The binder covers a surface of an antibiotic biosynthesis monooxygenase from Alphaproteobacteria where a helical stretch, rich in nonpolar side chains, lies beside a loop and a strand. The binder is a nanobody, with three variable loops, CDR1 to CDR3, on a supporting framework.

Target sequence: MIDRALFVRIEAKEGKEDEVEEFLRKALADVNEEEGTINWYAVKFGSRDFAIFDTFGSEKDRLAHLAGKVGRALIAHTPTLLHGIPKIEHAEVLASK

Starting nanobody: QVQLQESGGGLVQAGGSLRLSCAASGRTDNILIMGWYRQAPGKERELVATITIGLKANYADSVRGRFTIARDNAKNTVYLQMNSLNPEDTAVYYCNAIRLDPAERRSYIYWGQGTQVTVSS

Co-folded model of the target and the binder:
């Protein structure tokens, strides 16, 4: 059932760290409305380094998430909140527990 | 490696219509999502509309029913038909594309330079 994933690395602009963290925390409500998004993890590595790992049952559901509310909001915030652009990796899930 | 060129912006009276176009060139295989965002002076860039390679469209609530996004996959071009324009639609409109590189399994995000839309009352 779990078959596809996205791994997204983002870096906040200096001074925007709390805004990126708040964006990620608030995004959960929108993600919970996405039936095709099975697992969704937003994580913080350091002061400005964040990642999202999420899983899907199909390429179609993955595309729907990428084009969904959270993806669109992340794209819109890129110029003001992020250093550079998000690094978006498409993956196949080999195993899950 | 994708270049996006917007056209069709300009000055229009309230209640009028305008059609934006954005052509992608360069490496245009696997452009998964194209869309339009806008930014008014002193405001953050915001979504207007997106459309997937499968032609599923999504709209911001503020433009639903007035704007229509369309996509020609053969020409790698996205269009935004804007009807019933009001002064609050005044902004720079930016084309956006998300392209998957299948060899790298990595998506890249591209922006156009923007086109000005001004709606006078």
């Amino acid at each position: 059932m779990i078959d596809r994933a996205l791994f997204v690395r983002i870096e906040a602009k200096e001074g925007k760290e709390d805004e990126v963290e708040e964006f990620l925390r608030k995004a959960l409500a929108d993600v919970n409305e996405e039936e095709g998004t099975i697992n969704w993890y937003a994580v913080k590595f350091g002061s400005r380094d964040f990642a999202i790992f999420d899983t899907f049952g199909s390429e179609k559901d993955r595309l729907a998430h990428l084009a969904g509310k959270v993806g669109r909001a992340l794209i819109a915030h890129t110029p003001t909140l992020l250093h550079g652009i998000p690094k978006i990796e498409h993956a196949e899930v080999l195993a899950s527990k | 490696q994708v270049q996006l060129q917007e056209s069709g912006g300009g000055l229009v009276q309230a209640g009028g219509s305008l059609r934006l176009s954005c052509a992608a060139s360069g490496r245009t295989d696997n452009i998964l999502i194209m869309g339009w965002y806008r930014q008014a002076p002193g405001k953050e860039r915001e979504l207007v509309a997106t459309i997937t390679i499968g032609l599923k469209a999504n709209y911001a609530d503020s433009v639903r029913g007035r704007f229509t996004i369309a996509r020609d996959n053969a020409k790698n071009t996205v269009y935004l038909q804007m009807n019933s324009l009001n002064p609050e639609d005044t902004a720079v409109y930016y084309c956006n594309a998300i392209r998957l590189d299948p060899a790298e399994r990595r998506s890249y995000i591209y922006w156009g330079q923007g086109t000005q839309v001004t709606v006078s009352s």

Residues are numbered sequentially along each chain, not by an antibody scheme, and all substitutions are in the binder. Every structure and binding outcome here is computed, not measured. The starting design is the first running best.

Q: Ile33 in CDR1 touches target Leu63, Leu66 and Ala67. In CDR3, Arg105 makes a backbone hydrogen bond with target His90, and Arg106 lies against target Lys87. Is the I33F, R105H, R106Y variant predicted to be a stronger binder or a weaker one?

A: A weaker one. Tyr106 removes a pairing of like charges and reaches target Glu89, but Phe33 loses target Leu63. The rigid ring may suit this helix less well than isoleucine.

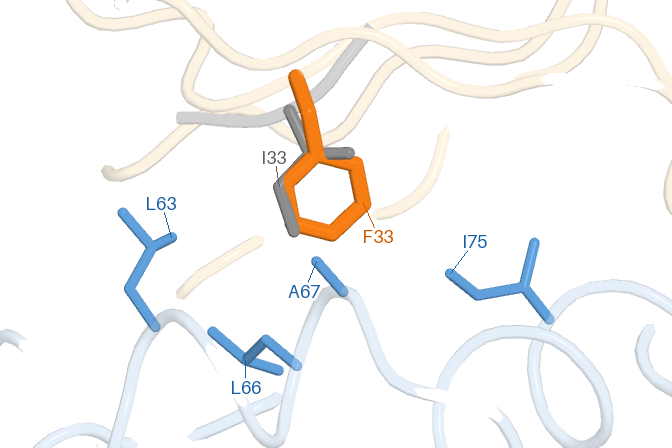
I33F beside target Leu63, Leu66 and Ala67, with the old side chain gray, the new one orange and target residues blue. Dashes in these pictures mark polar contacts in a single prediction; the text follows the consensus of the predictions, so the two can differ.

Q: Ile53 in CDR2 only grazes target Leu63. Is a variant combining I53F with I33L and R105K expected to bind worse?

A: Yes, worse. Lys105 keeps the backbone bond, Phe53 finds no lasting partner, and Leu33 retains only target Ala67. Isoleucine's particular branching may be what reaches the target's leucines.

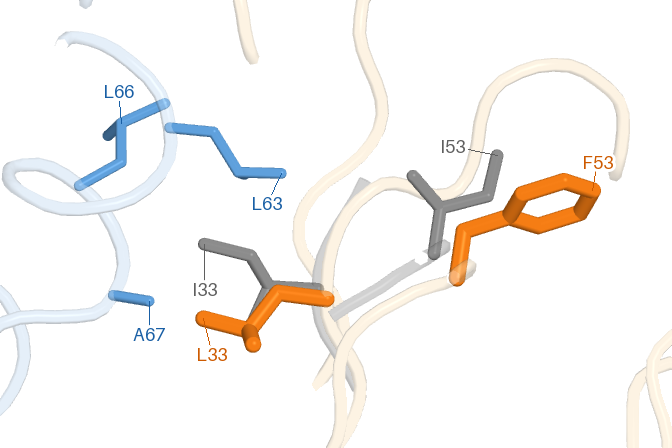
I33L and I53F with target Leu63, Leu66 and Ala67.

Q: Ser107 in CDR3 rests on target Ile88, bonds to it backbone to backbone, and hydrogen-bonds to target His90. Does S107N with R105S leave predicted binding better or worse?

A: Far worse. The model cannot place this variant reliably, so no contacts explain the loss. Both positions bond to the target's strand, and that pairing may be disturbed.

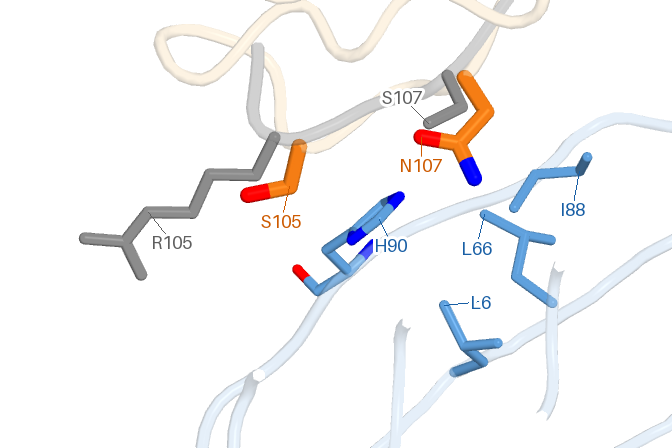
S107N and R105S laid onto the earlier design's pose, near target Ile88 and His90.

Q: Leu100 in CDR3 leans on target His90. Would L100Y, together with I33L and S107W, hurt the binder's predicted grip?

A: Yes, severely. Again no trustworthy binding arrangement emerges. Tryptophan may fit poorly beside the strand, though the substitutions cannot be judged separately.

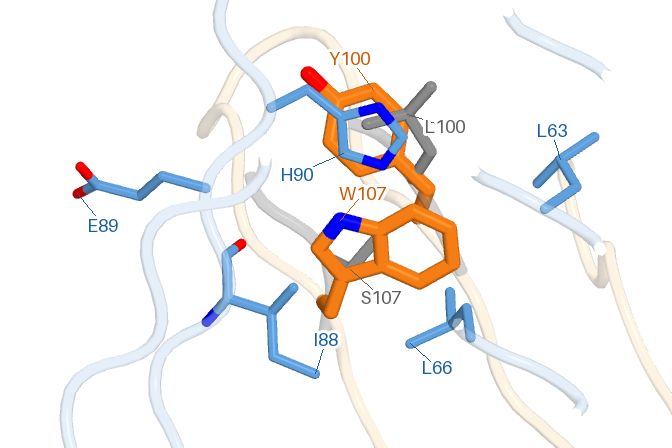
S107W and L100Y near target Leu66, Ile88 and His90.

Q: Ile98 in CDR3 touches target Ile75. Which better describes the prediction for I98L with L100Y: a stronger binder than the running best, or a weaker one?

A: A stronger binder, and it becomes the running best. Leu98 merely brushes target Leu66 and Ile88, Tyr100 lies against target His90, and framework Trp111 gains target Pro79. An aromatic ring plausibly offers histidine a broader face than leucine does.

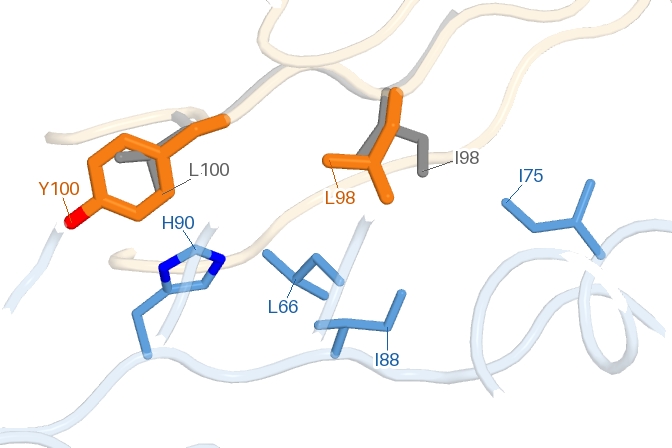
I98L and L100Y with target Leu66, Ile75, Ile88 and His90.

Q: Arg105, Arg106 and Ser107 run along target Lys87 to His90. Is the R105S, R106I, S107A variant expected to bind worse?

A: No, about equally, so it is not adopted. Both backbone bonds survive. Ala107 loses serine's bond to target His90, while Ile106 adds target Glu89. The strand pairing seems to tolerate these side chains, which points to Asn107 as the likelier problem in the earlier R105S variant.

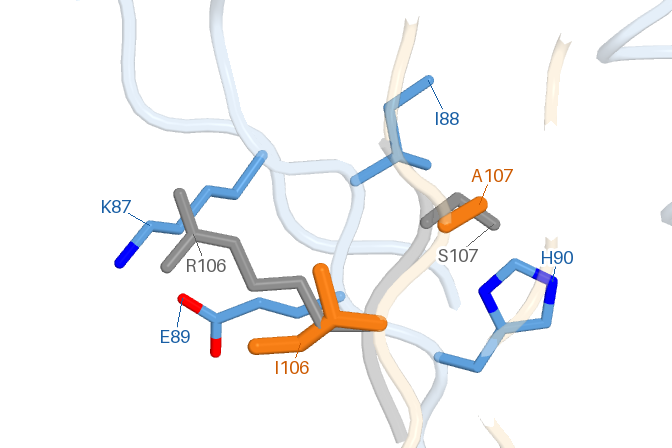
R106I and S107A along target Lys87, Ile88, Glu89 and His90.

Q: Tyr100 and Ser107 both meet target His90. Do Y100F and S107F together leave modelled binding better or worse?

A: Much worse, with no dependable placement on the target. Each substitution removes a hydroxyl and one adds bulk, but there are no contacts to show what matters.

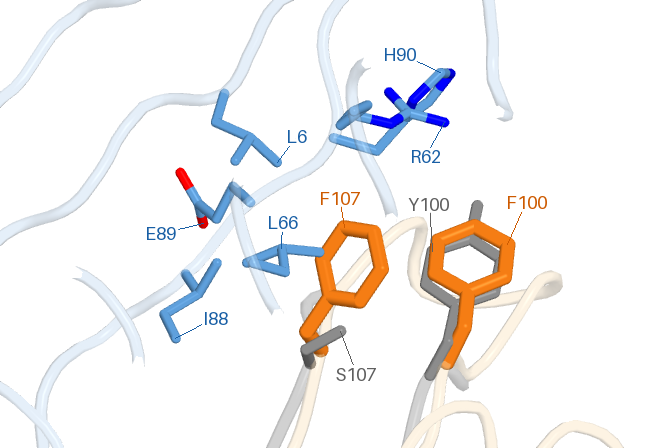
S107F and Y100F near target Leu66, Ile88 and His90.

Q: Asn96, at the base of CDR3, just brushes target Ile75. Would N96S with Y100F hurt the predicted grip?

A: Yes, it would weaken it. Phe100 still touches target His90, Ser96 has no steady partner, and Arg106 gains a salt bridge to target Glu89 but nears positively charged target Arg9. The contacts leave the cause unclear.

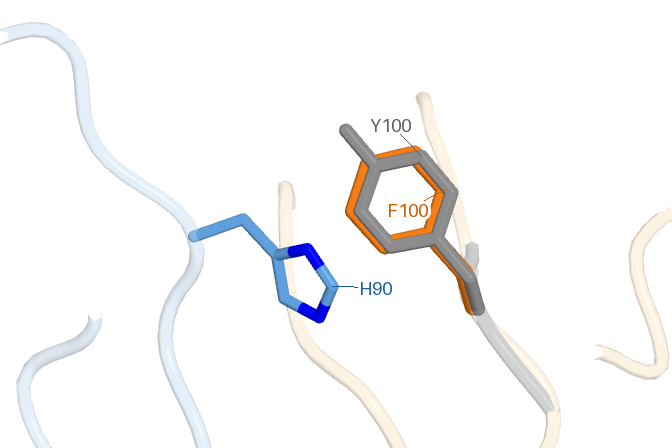
Y100F beside target His90.

Q: Asn58 in CDR2 touches target Arg72, and Ile109 in CDR3 touches target Ile75, Pro86 and Ile88. Is the N58H, S107Y, I109F variant predicted to be a stronger or a weaker binder?

A: A stronger one, and it is carried forward. His58 adds a hydrogen bond to target Arg72, and Phe109 extends to target Thr78 and Ile85, probably filling that largely nonpolar patch better. Tyr107 keeps its backbone bond and spreads across target Leu6, Leu66, Ile88, Glu89 and His90, so size alone cannot explain the earlier losses involving this position.

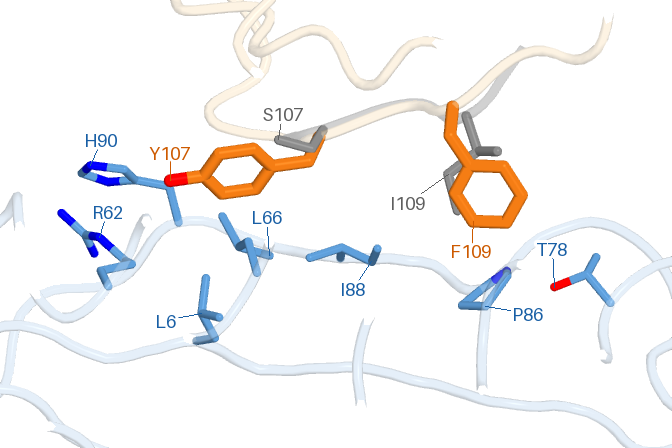
S107Y and I109F among target Leu6, Leu66, Thr78, Pro86, Ile88 and His90.

Q: Arg106 rests on target Lys87, next to the wide footprint of Tyr107. Is the R106W, Y107S variant going to bind worse in the prediction?

A: No, better, making it the running best. Ser107 regains its bond to target His90, Trp106 lies across target Lys87 and Glu89, and binder Tyr108 picks up target Ile85 and Lys87. Tryptophan may cover those long side chains without arginine's charge repulsion. Evidently the gain from the previous variant can be surpassed without Tyr107.

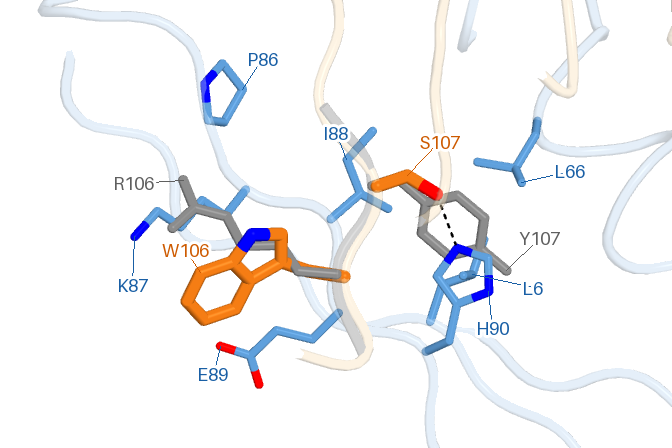
Y107S and R106W along target Lys87, Ile88, Glu89 and His90.

Q: Phe109 covers target Ile75, Thr78, Ile85 and Pro86, while Asn96 skims target Ile75. Does F109L with N96S leave predicted binding better or worse?

A: Worse. Leu109 misses target Pro86, and binder Tyr108 lets go of target Lys87. Leucine is probably too small for the patch, although N96S, shared with another weaker variant, may contribute.

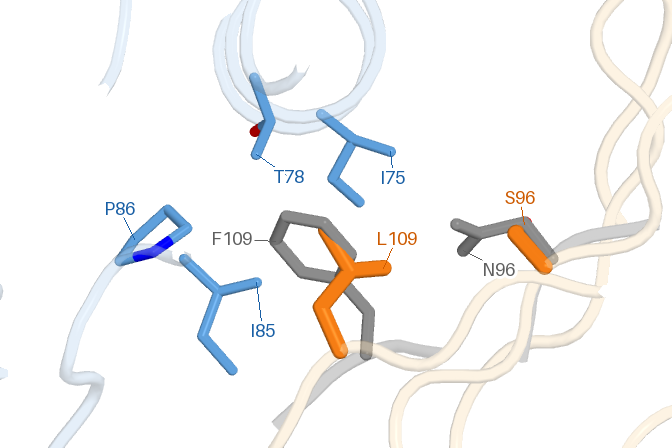
F109L and N96S with target Ile75, Thr78, Ile85 and Pro86.

Q: His58 hydrogen-bonds to target Arg72, and Trp106 spans target Lys87 and Glu89. Would H58W with W106Y hurt the modelled grip?

A: Yes, it would loosen it. Tyr106 keeps the same partners, while Trp58 touches target Arg72 without the hydrogen bond. Histidine can accept a bond from arginine, whereas tryptophan's ring nitrogen only donates, which may explain the loss.

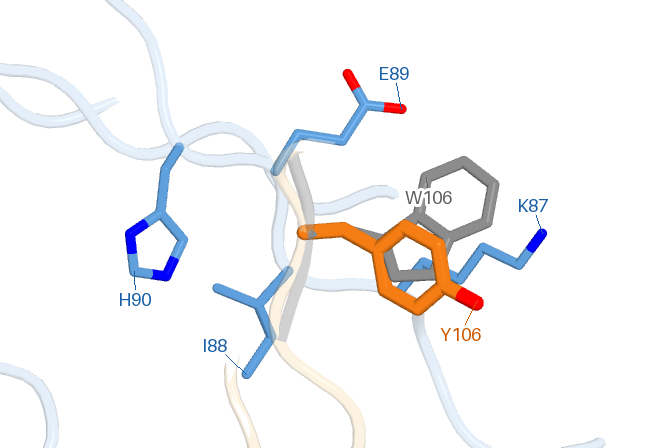
W106Y beside target Lys87 and Glu89.

Q: Tyr100 and Trp106 both present rings to the target's strand. Is the Y100V, W106R variant expected to be a stronger binder or a weaker one?

A: A weaker one. Val100 still touches target His90, but Arg106 brings positive charge back beside target Lys87, and binder Ile33 slips off target Leu63 and Leu66. Repulsion and the smaller surface at position 100 could both contribute.

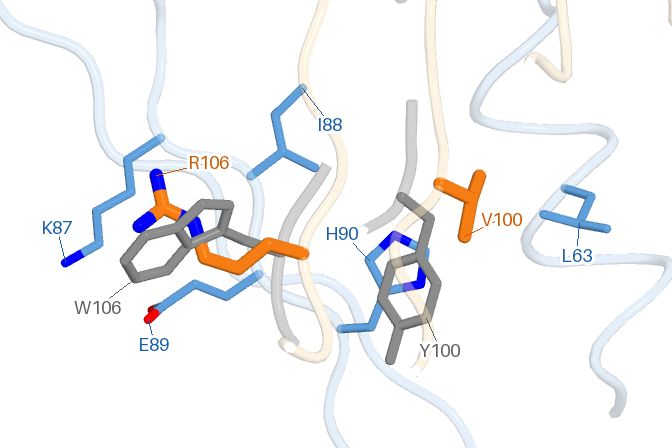
W106R and Y100V near target Leu63, Lys87, Glu89 and His90.

Q: Asn96 and Phe109 both border target Ile75, and Tyr100 meets target His90. Is the N96D, Y100V, F109M variant predicted to bind worse?

A: Yes, far worse. Met109 keeps only target Ile75 and Asp96 has no steady contact. Framework Glu44 and Arg45 lose target His77 and Pro79, respectively. Flexible methionine seems a poor stand-in for the ring, though it is not tested alone.

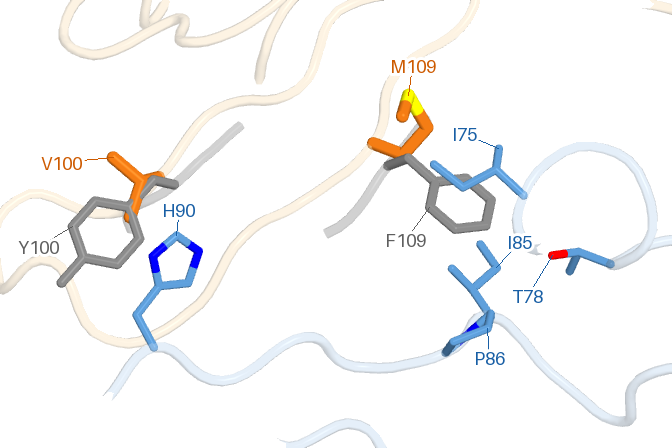
F109M and Y100V with target Ile75, Thr78, Ile85, Pro86 and His90.

Q: Tyr100 touches target His90, and Ser107 hydrogen-bonds to it. Do Y100K and S107I leave computed binding better or worse?

A: Far worse. Lys100 forms a salt bridge with target Glu59 but sits near target Arg62, a like charge. Ile107 loses the bond to target His90, and binder Tyr108 leaves target Ile85 and Lys87. Since alanine was tolerated earlier without that bond, isoleucine's shape or lysine's charge is the likelier cause.

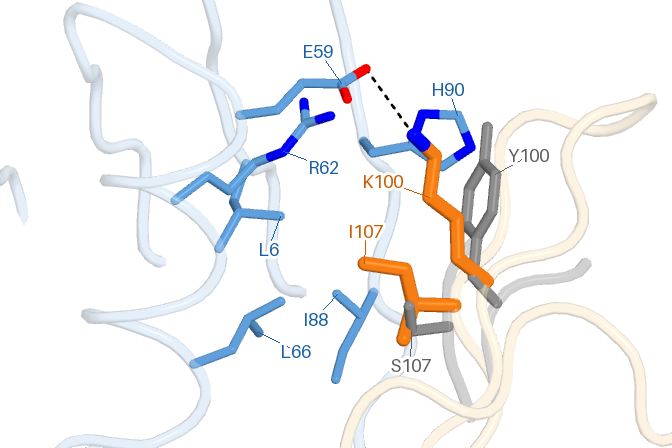
S107I and Y100K near target Glu59, Arg62, Ile88 and His90.

Q: Leu32 in CDR1 lightly touches target Leu63, Leu66 and His90. Would L32G with S107Q hurt the predicted grip?

A: Yes, greatly. Gln107 keeps serine's hydrogen bonds and adds target Leu66, yet binder Tyr108 again loses its partners, and Gly32 only grazes target Leu63. Glutamine may displace its neighbor, or glycine may loosen CDR1.

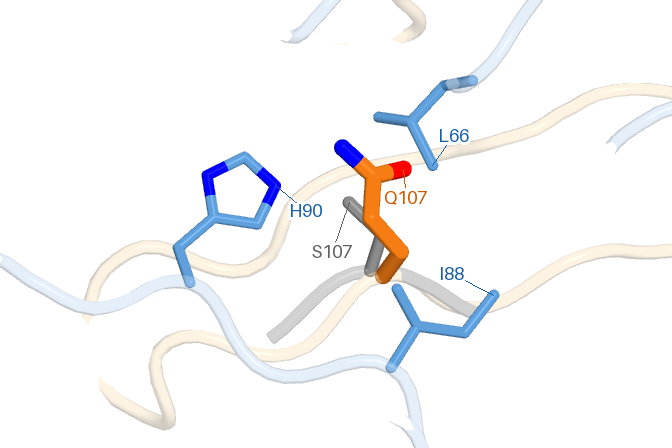
S107Q among target Leu66, Ile88 and His90.

Q: Leu32 lies at the interface's edge, and Arg105 bonds to target His90 through its backbone. Is the L32N, R105K variant predicted to be stronger or weaker than the running best?

A: Neither; it is expected to bind equivalently, and the running best stays. Asn32 brushes target Leu63, and Lys105 preserves the backbone bond. Neither original side chain appears essential.

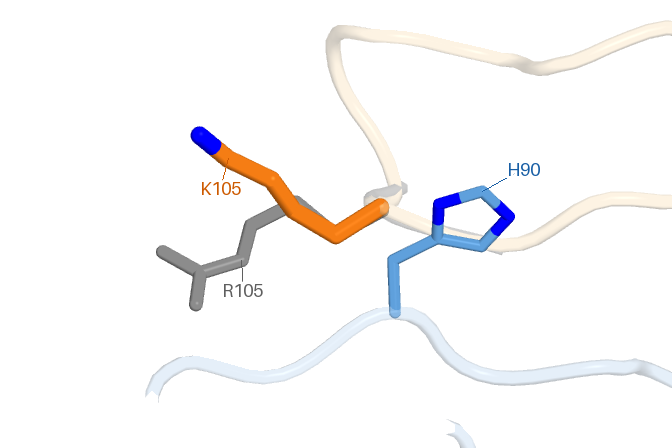
R105K beside target His90.

The best design overall is the R106W, Y107S variant, which differs from the start by N58H, I98L, L100Y, R106W and I109F. It is predicted to bind far better than the starting nanobody, with a confidently modelled interface.

Final nanobody: QVQLQESGGGLVQAGGSLRLSCAASGRTDNILIMGWYRQAPGKERELVATITIGLKAHYADSVRGRFTIARDNAKNTVYLQMNSLNPEDTAVYYCNALRYDPAERWSYFYWGQGTQVTVSS

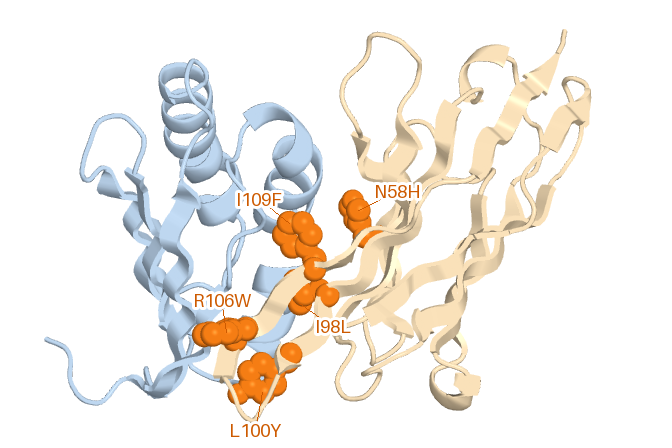
The whole final complex, with the target pale blue, the binder pale orange and side chains that differ from the start as orange spheres.

The predictions favor a CDR3 whose backbone pairs with target Ile88 and His90 through positions 107 and 105, surrounded by aromatic side chains: Tyr100 against target His90, Trp106 across target Lys87 and Glu89, Tyr108 on target Ile85 and Lys87, and Phe109 on the patch from target Ile75 to Pro86. Position 105 tolerates several side chains. Position 107 is choosier: serine is favored and alanine and tyrosine can be accommodated, but every variant with Asn, Gln, Ile, Phe or Trp there fares far worse.

Along the helices, the models favor Ile33 against target Leu63, Leu66 and Ala67, and a hydrogen-bond acceptor such as His58 at target Arg72, with framework Tyr37 and Trp111 covering target Ile75. They argue against positive charge beside target Lys87 and against giving up the rings at positions 100 and 109. Because substitutions always come in groups, each of these preferences is an inference.